The starting design was a 64-residue minibinder that lay with two helices against a putative pre-16S rRNA nuclease from a Clostridiales bacterium.

Target sequence: MQYFRKMGIDYGKARMGVAFSDLSCTIASADHIYKTQTEEKDLQYFKSLIAQKSVNLVVFGLPLNADGTVCEMTEVVQSFANKLKDFANVEVAFQDERYTSFEAEEYLKEAGIKWEKRKELLDKVSAQIILQNYLDEHPKQ

Starting binder sequence: MSERDKILEAVAYILRKLLKEIERRNPGIKGKRKYKMLVFEAGLILMPLNEILKEIEKKEEENQ

The predicted pose of the binder on its target:
């Protein structure tokens, strides 16, 4: 039986957080930070990574205004995701990320991680939370 | 799948089984903060393990 992972991306103009699920798509874990380059290099990088990790769905955090309306970054993320979908022949989905930074900070505090370490980890765990929230809302995908 | 991936999947499997047993013994816990925290911590544990395993793989490749 072929098993697939889900990938989470916290998209940014300078850096992108990357997370993967386990093969049962139950637990999301932060994997690395990718330094954004050109769109062409970024698409090729993720296409190769998608194949390497056997990814069948990429979940992008969807940046929105606090009231839920779209902003410029919403369109930037959607454009990149649609290009990746076609370029890598992979499905894409979007996850509301408005509260991800707050969730990350609160989870890290509750885990007993001190402020200096939390600051370092926040960027790394954002993609994990994006992906985990998606998995929790769409079980058995 | 690499040996690192196999090890990480084995750990994830154990963590998933623990989470399912907790859910079975505590109906309704899945939507609560405490359970969400346990799932977050499971993913957080896998991150440094992956980092250590990457370092071990790199060291073994340098010694070949």
């Amino acid at each position: 039986m072929q098993y697939f992972r889900k990938m989470g991306i916290d998209y940014g103009k300078a850096r992108m957080g990357v997370a993967f699920s386990d093969l049962s798509c139950t637990i999301a874990s932060a994997d690395h930070i990718y330094k954004t380059q050109t769109e062409e290099k970024d698409l090729q990088y993720f296409k190769s990574l998608i194949a390497q990790k056997s990814v069948n769905l990429v979940v992008f955090g969807l940046p929105l205004n606090a009231d839920g309306t779209v902003c410029e970054m919403t369109e930037v993320v959607q454009s990149f995701a649609n290009k990746l979908k076609d370029f890598a022949n992979v499905e894409v989905a979007f996850q509301d990320e408005r509260y991800t930074s707050f969730e990350a900070e609160e989870y890290l505090k509750e885990a007993g991680i001190k402020w200096e370490k939390r600051k370092e980890l926040l960027d790394k765990v954002s993609a994990q939370i994006i992906l985990q929230n998606y998995l929790d809302e769409h079980p058995k995908q | 799948m690499s040996e690192r991936d196999k090890i990480l999947e084995a750990v994830a499997y154990i963590l998933r089984k623990l989470l399912k047993e907790i859910e079975r013994r505590n109906p309704g816990i899945k939507g609560k903060r405490k359970y969400k925290m346990l799932v977050f911590e499971a993913g957080l544990i896998l991150m440094p393990l992956n980092e250590i395993l990457k370092e071990i793989e790199k060291k073994e490749e340098e010694n070949q």

Binder helix 1 ran past target residues D22 to I27, and its D5 and E9 formed salt bridges with target K53 and R5, respectively. Helix 2 set M37, F40 and L44 against a helical target surface that included Y107, L108 and I129, then followed the strand containing target S29, A30 and D31.

All structures were computed, and each effect came from comparing modelled interfaces, not from measurement. Each trial was made on the template, meaning the best design up to that point, and judged against it. Residues belong to the binder unless marked as the target's.

## Trial 1: E9->N

In helix 1, E9 formed a salt bridge with target R5, packed against target D22 and L23, and hydrogen-bonded to the latter's backbone. With asparagine there, predicted affinity was lower, and the template was kept. N9 hydrogen-bonded to target R5 and still touched target L23, but lost the backbone bond. Glutamate's reach and charge probably outweighed its closeness to the acidic target D22, even though D5 took over the salt bridge.

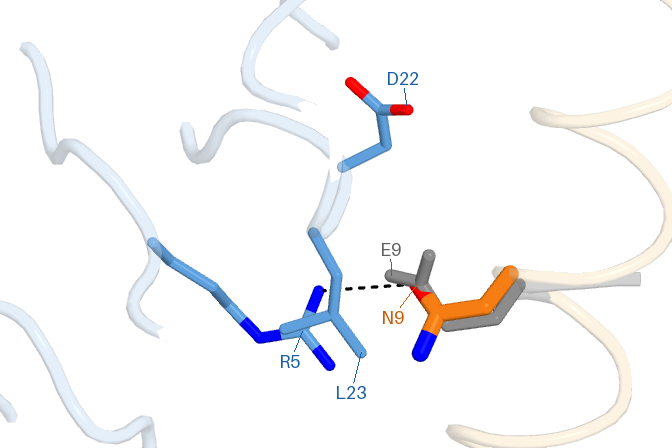
E9->N beside target R5, D22 and L23, with the old side chain gray, the new one orange and target residues blue. In every panel, a dashed line is a polar contact in that particular model; the text follows the consensus of the predictions, so the two can differ.

## Trial 2: M37->F

M37, in helix 2, rested on target Y107, E110 and A111. Phenylalanine gave higher predicted affinity, and this variant became the template. F37 touched the same residues, so the gain probably lay in the quality of packing: a bulkier, less flexible side chain may cover this patch better than methionine.

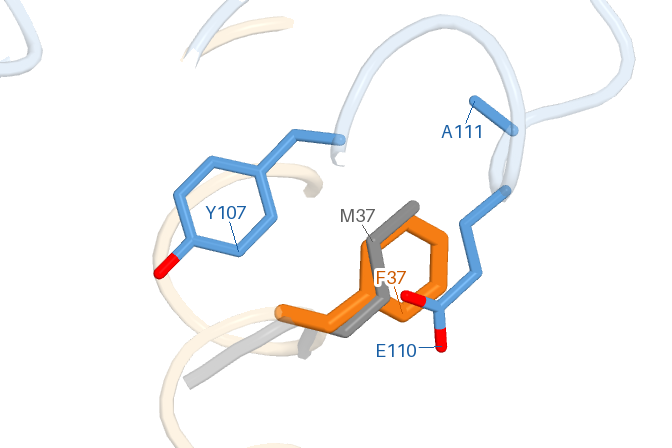
M37->F with target Y107, E110 and A111.

## Trial 3: R16->I + K54->R

R16 in helix 1 hydrogen-bonded to target S24 and packed against target S24 and T26. K54 in helix 2 held target D31 through a salt bridge and a backbone hydrogen bond. Predicted affinity was higher for the pair, and both were carried forward. I16 packed on target T26 and I27, R54 preserved the lysine's interactions, and A12 eased away from target D22. Nonpolar packing on target I27 may have been worth more than the lost hydrogen bond, but neither mutation was tested alone.

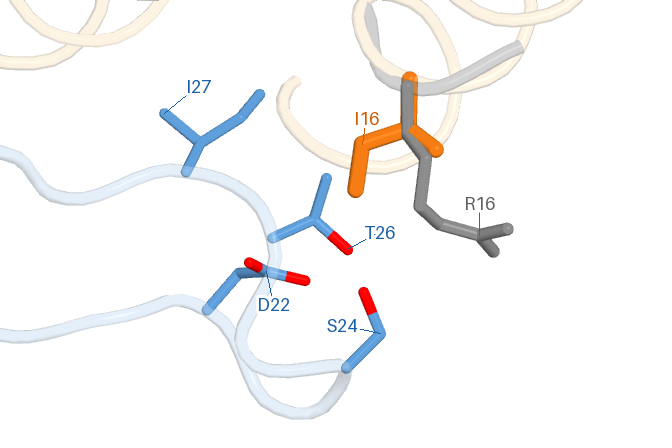
R16->I with target D22, S24, T26 and I27.

## Trial 4: K6->R

K6 sat in helix 1 without a lasting contact with the target. Arginine left predicted affinity essentially unchanged and was not adopted. R6 also stayed clear of the target, so this exchange of positive side chains had little to act on.

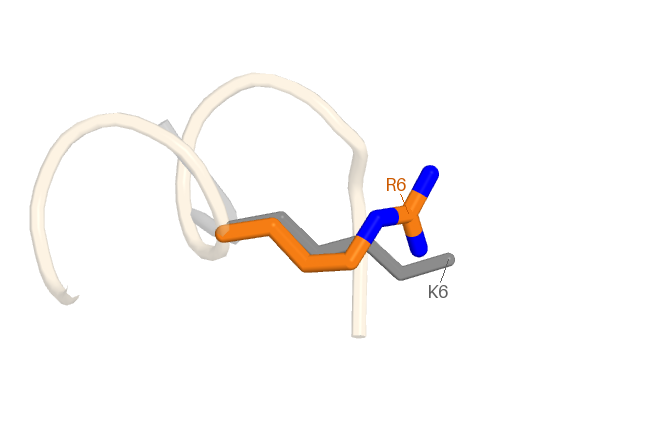
K6->R, with no target residue near enough to draw.

## Trial 5: E51->D + E61->A

In helix 2, E51 only grazed target K124, while E61 lay away from the interface. Predicted affinity was about the same, so the template stood. D51 formed a salt bridge with target K124, M47 packed against that lysine, and A61 made no contact. The added ion pair brought no evident net benefit, perhaps because water competes well for surface charges.

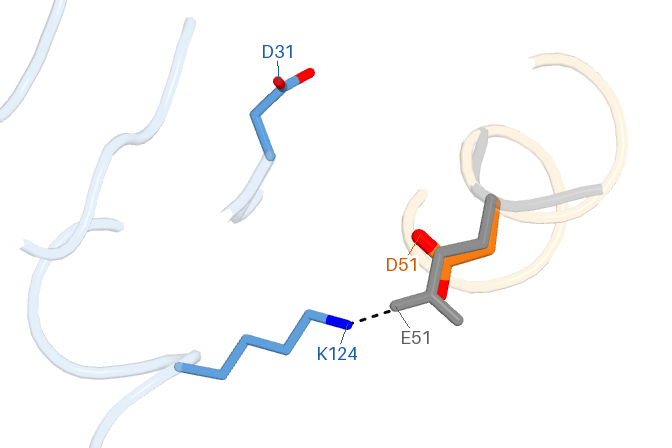
E51->D with target D31 and K124.

## Trial 6: R4->E + I16->L

R4 in helix 1 lay near the similarly charged target K53, and I16 packed on target T26 and I27. The variant had much lower predicted affinity and was discarded. E4 found no steady partner, L16 touched only target T26, and R54 lost its hydrogen bond to the backbone of target D31. Isoleucine's branching may suit target I27 better than leucine's, although the charge reversal could also have contributed.

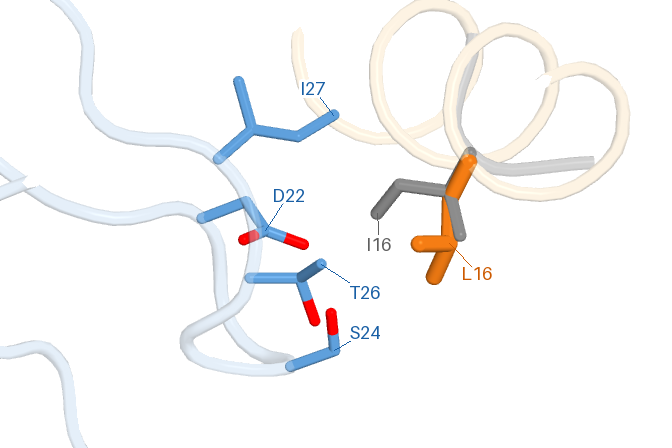
I16->L with target D22, S24, T26 and I27.

## Trial 7: A42->Q

The methyl group of A42, in helix 2, packed against target I27. Glutamine made predicted affinity much lower, and alanine was retained. Q42 still touched target I27, so no lost contact explained the drop. A longer, polar side chain was probably hard to accommodate against this nonpolar residue.

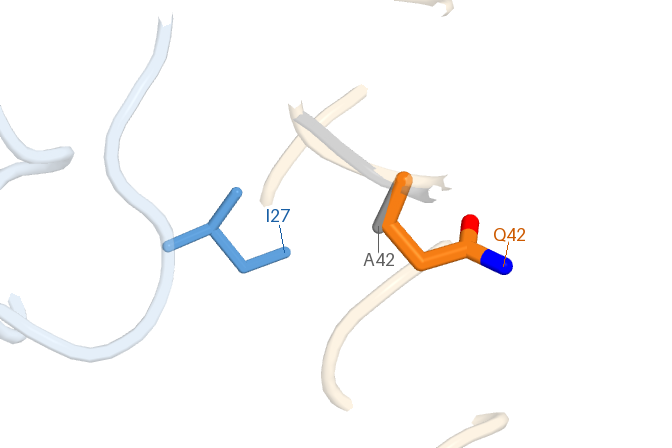
A42->Q with target I27.

## Trial 8: D5->Q + A42->M

D5 supplied helix 1's salt bridge to target K53, and A42 sat against target I27. Together the mutations gave lower predicted affinity, and neither was kept. Q5 hardly reached target K53, and R54 lost its backbone hydrogen bond to target D31. M42 stayed on target I27, joined by L15, while M47 gained packing on target K124. Either the missing salt bridge or added bulk at position 42 could have been responsible.

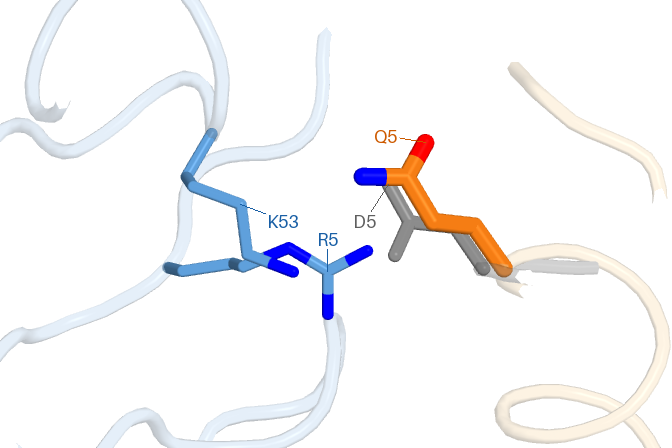
D5->Q with target R5 and K53.

## Trial 9: G43->V + N50->Y

Both positions lay in helix 2, where G43 made a backbone hydrogen bond to target S29 and N50 hydrogen-bonded to target D31. Predicted affinity was much lower, leaving the template in place. The variant could not be placed reliably on the target, so its contacts were unknown. Valine may have obstructed the close approach that glycine allowed, or tyrosine may have been too large beside target D31.

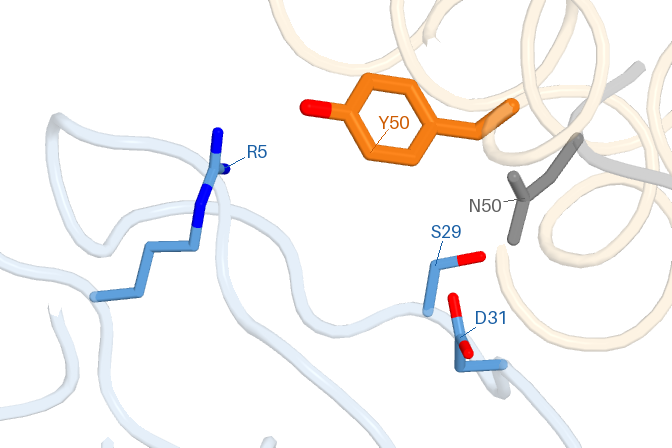
N50->Y with target R5, S29 and D31, the variant superimposed on the template's pose.

## Trial 10: K17->Q

K17 in helix 1 had no persistent partner on the target. No appreciable change in predicted affinity followed, and lysine stayed. Q17 likewise made no steady contact, suggesting that this charge mattered little to the interface.

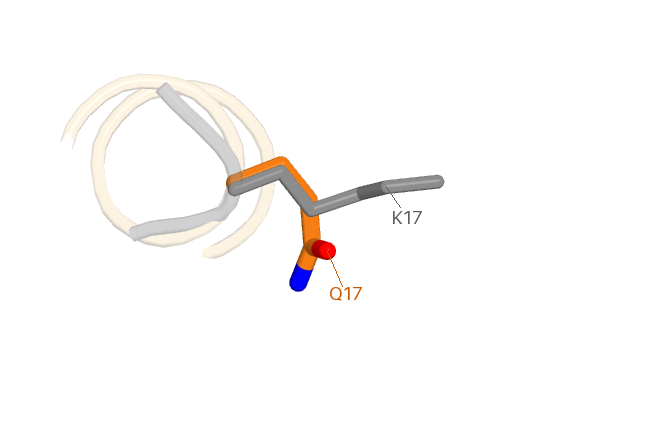
K17->Q, with no target residue within drawing range.

## Trial 11: M1->L + F37->W

M1, at the binder's N-terminus, brushed target R5 and L23, while F37 packed on target Y107, E110 and A111. This combination was dropped because its predicted affinity was much lower. L1 remained as peripheral as the methionine. W37 lost contact with target A111, and R33 no longer packed on target Y107. The larger indole ring may have fitted poorly and disturbed its neighbor, although its effect was not isolated.

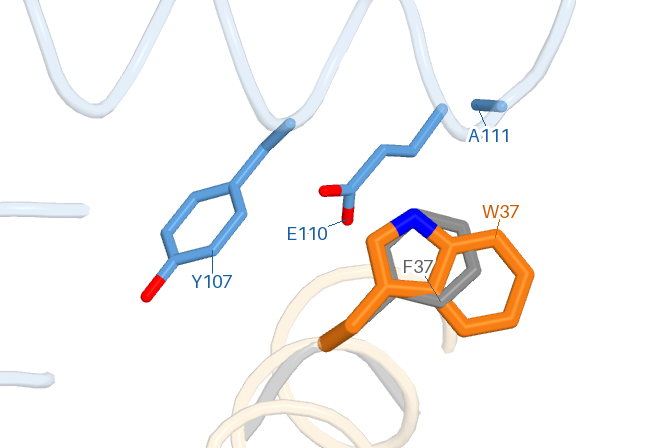
F37->W with target Y107, E110 and A111.

## Trial 12: P48->T + E51->D

P48 lay within helix 2 without a steady target contact, and E51 was at the fringe of target K124. Higher predicted affinity made this variant the new template. T48 stayed off the target, while D51 formed a salt bridge with target K124, despite R54 now lying near that lysine. M47 gained packing on target K124 and L46 on target I27, and R4 was no longer close to target K53.

E51->D had brought no gain alongside E61->A in trial 5, which pointed to P48->T or to the combination. Proline lacks the amide hydrogen needed for regular helical bonding, so its removal may have let helix 2 settle better.

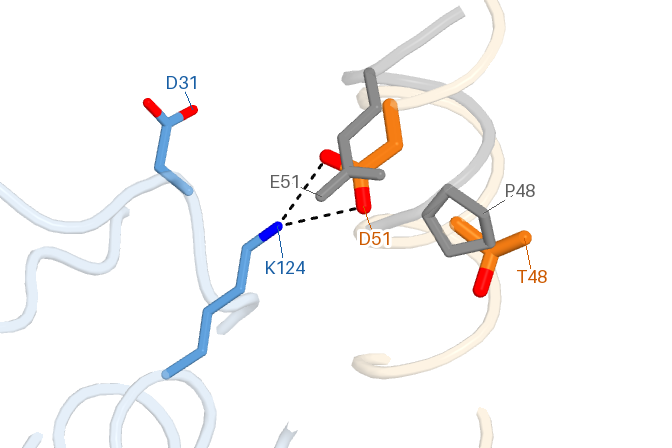
P48->T and E51->D with target D31 and K124.

## Trial 13: D5->K + G43->S

D5 paired with target K53, and the backbone of G43 bonded to target S29. Predicted affinity came out much lower, and the template was retained. K5 had no steady contact. S43 kept the backbone bond and added a hydrogen bond to the backbone of target A28. In helix 1, I16 gained contact with target D22, but E9 lost both its packing there and its bond to target L23. Reversing the charge facing target K53 may have shifted that helix, and serine may also have crowded the strand.

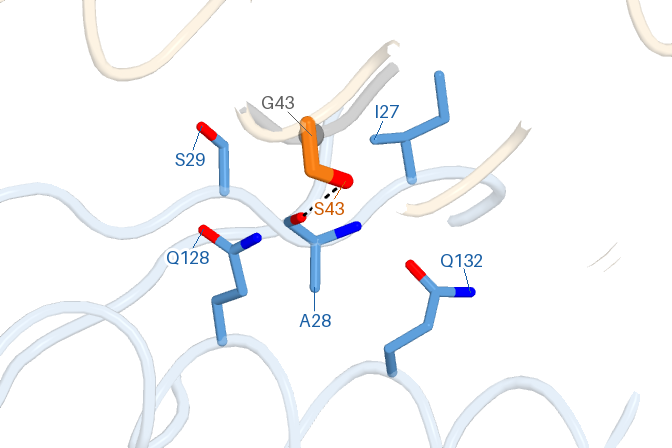
G43->S with target I27, A28, S29, Q128 and Q132.

## Trial 14: A12->H

A12 in helix 1 made only marginal contact with target D22 and I27. Histidine was not kept, as predicted affinity was lower. H12 packed against target D22, but E9 lost its own packing there and its hydrogen bond to the backbone of target L23. The ring apparently gained its contact by displacing a more useful one.

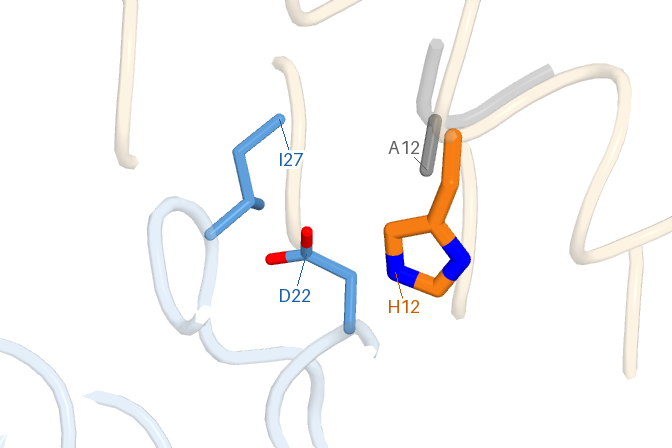
A12->H with target D22 and I27.

## Trial 15: F37->R + G43->N

F37 covered target Y107, E110 and A111, and G43 lay against target S29. The double mutant showed lower predicted affinity and was set aside. R37 packed only on target E110. N43 hydrogen-bonded to target Q132 and the backbone of target A28, and touched target Q128, but the bond to target S29 disappeared. Although M47 reached target V125, L19 and A42 both left target I27, and F40 lost its backbone bond to target Q128. Asparagine may have wedged the surfaces apart, with reduced packing at position 37 possibly adding to the cost.

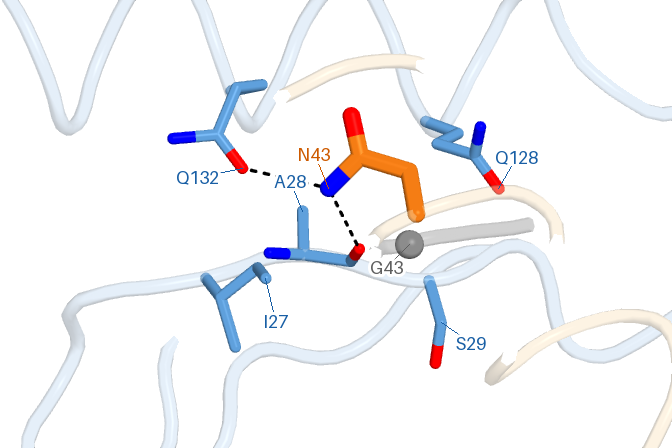
G43->N with target I27, A28, S29, Q128 and Q132.

## Trial 16: F37->L + E41->K

F37 packed on target Y107, E110 and A111, and E41, a helical turn away, skimmed target A111. Predicted affinity held roughly level, so neither mutation was adopted. L37 touched only target E110, while K41 packed on target A111. The lysine's aliphatic stem may have made up for some of the coverage lost with the ring.

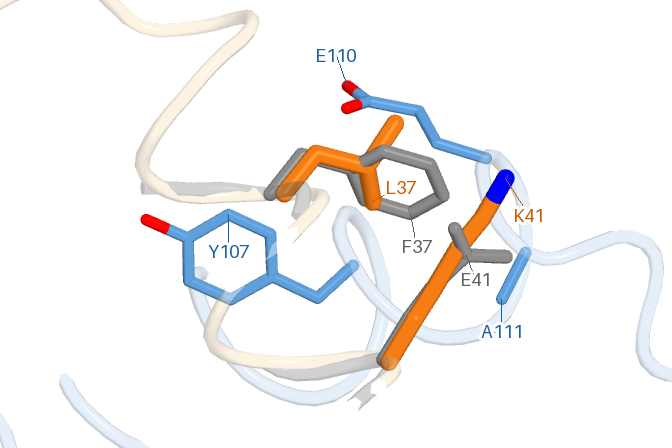
F37->L and E41->K with target Y107, E110 and A111.

## Trial 17: R33->N + F37->H

R33 in helix 2 packed on target Y107 and formed a salt bridge with target E110, while F37 touched both as well as target A111. The template remained, since predicted affinity was similar. N33 made no steady contact, H37 packed on target Y107 and E110, and E41 now packed on target A111. Histidine may have preserved enough ring packing, and the salt bridge appeared dispensable in this combination.

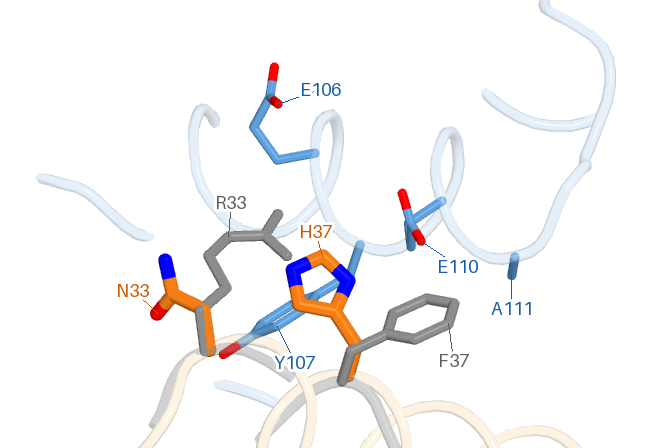
R33->N and F37->H with target E106, Y107, E110 and A111.

## The resulting design and the target's preferences

The best design came from trial 12 and carried R16->I + M37->F + P48->T + E51->D + K54->R. Its predicted affinity was much higher than that of the starting design, and its interface was modelled with confidence.

Final binder sequence: MSERDKILEAVAYILIKLLKEIERRNPGIKGKRKYKFLVFEAGLILMTLNDILREIEKKEEENQ

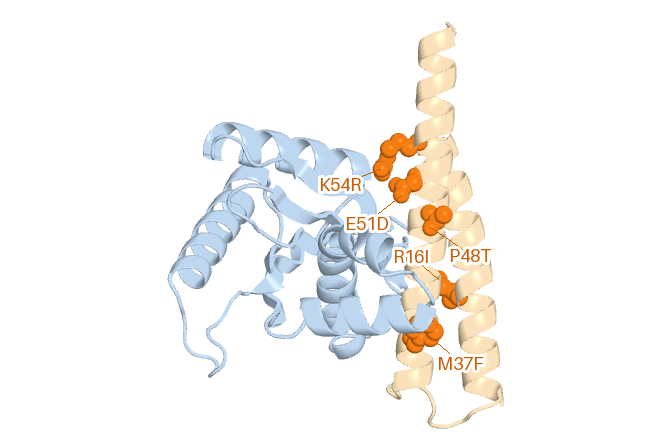
The final complex, with the target pale blue, the binder pale orange and side chains that differ from the start as orange spheres.

The predictions favored close nonpolar packing in two regions. Around target I27, this came from I16, L19, L46 and a small A42. On the target's helices, it came from F37, F40 and L44, the last two never varied. Phenylalanine outperformed methionine at position 37, leucine and histidine were tolerated alongside other mutations, and variants with tryptophan or arginine fared worse.

Along the target strand, the predictions favored glycine at position 43 and a proline-free position 48, although these were only tested in combinations. The preferred polar arrangement had acidic D5, E9 and D51 facing target K53, R5 and K124, respectively, with N50 and R54 holding target D31. The mutations at positions 6 and 17 made little difference. The main things to avoid were added bulk at positions 12, 42 and 43 and loss of the acidic groups on helix 1, for which new contacts nearby did not compensate.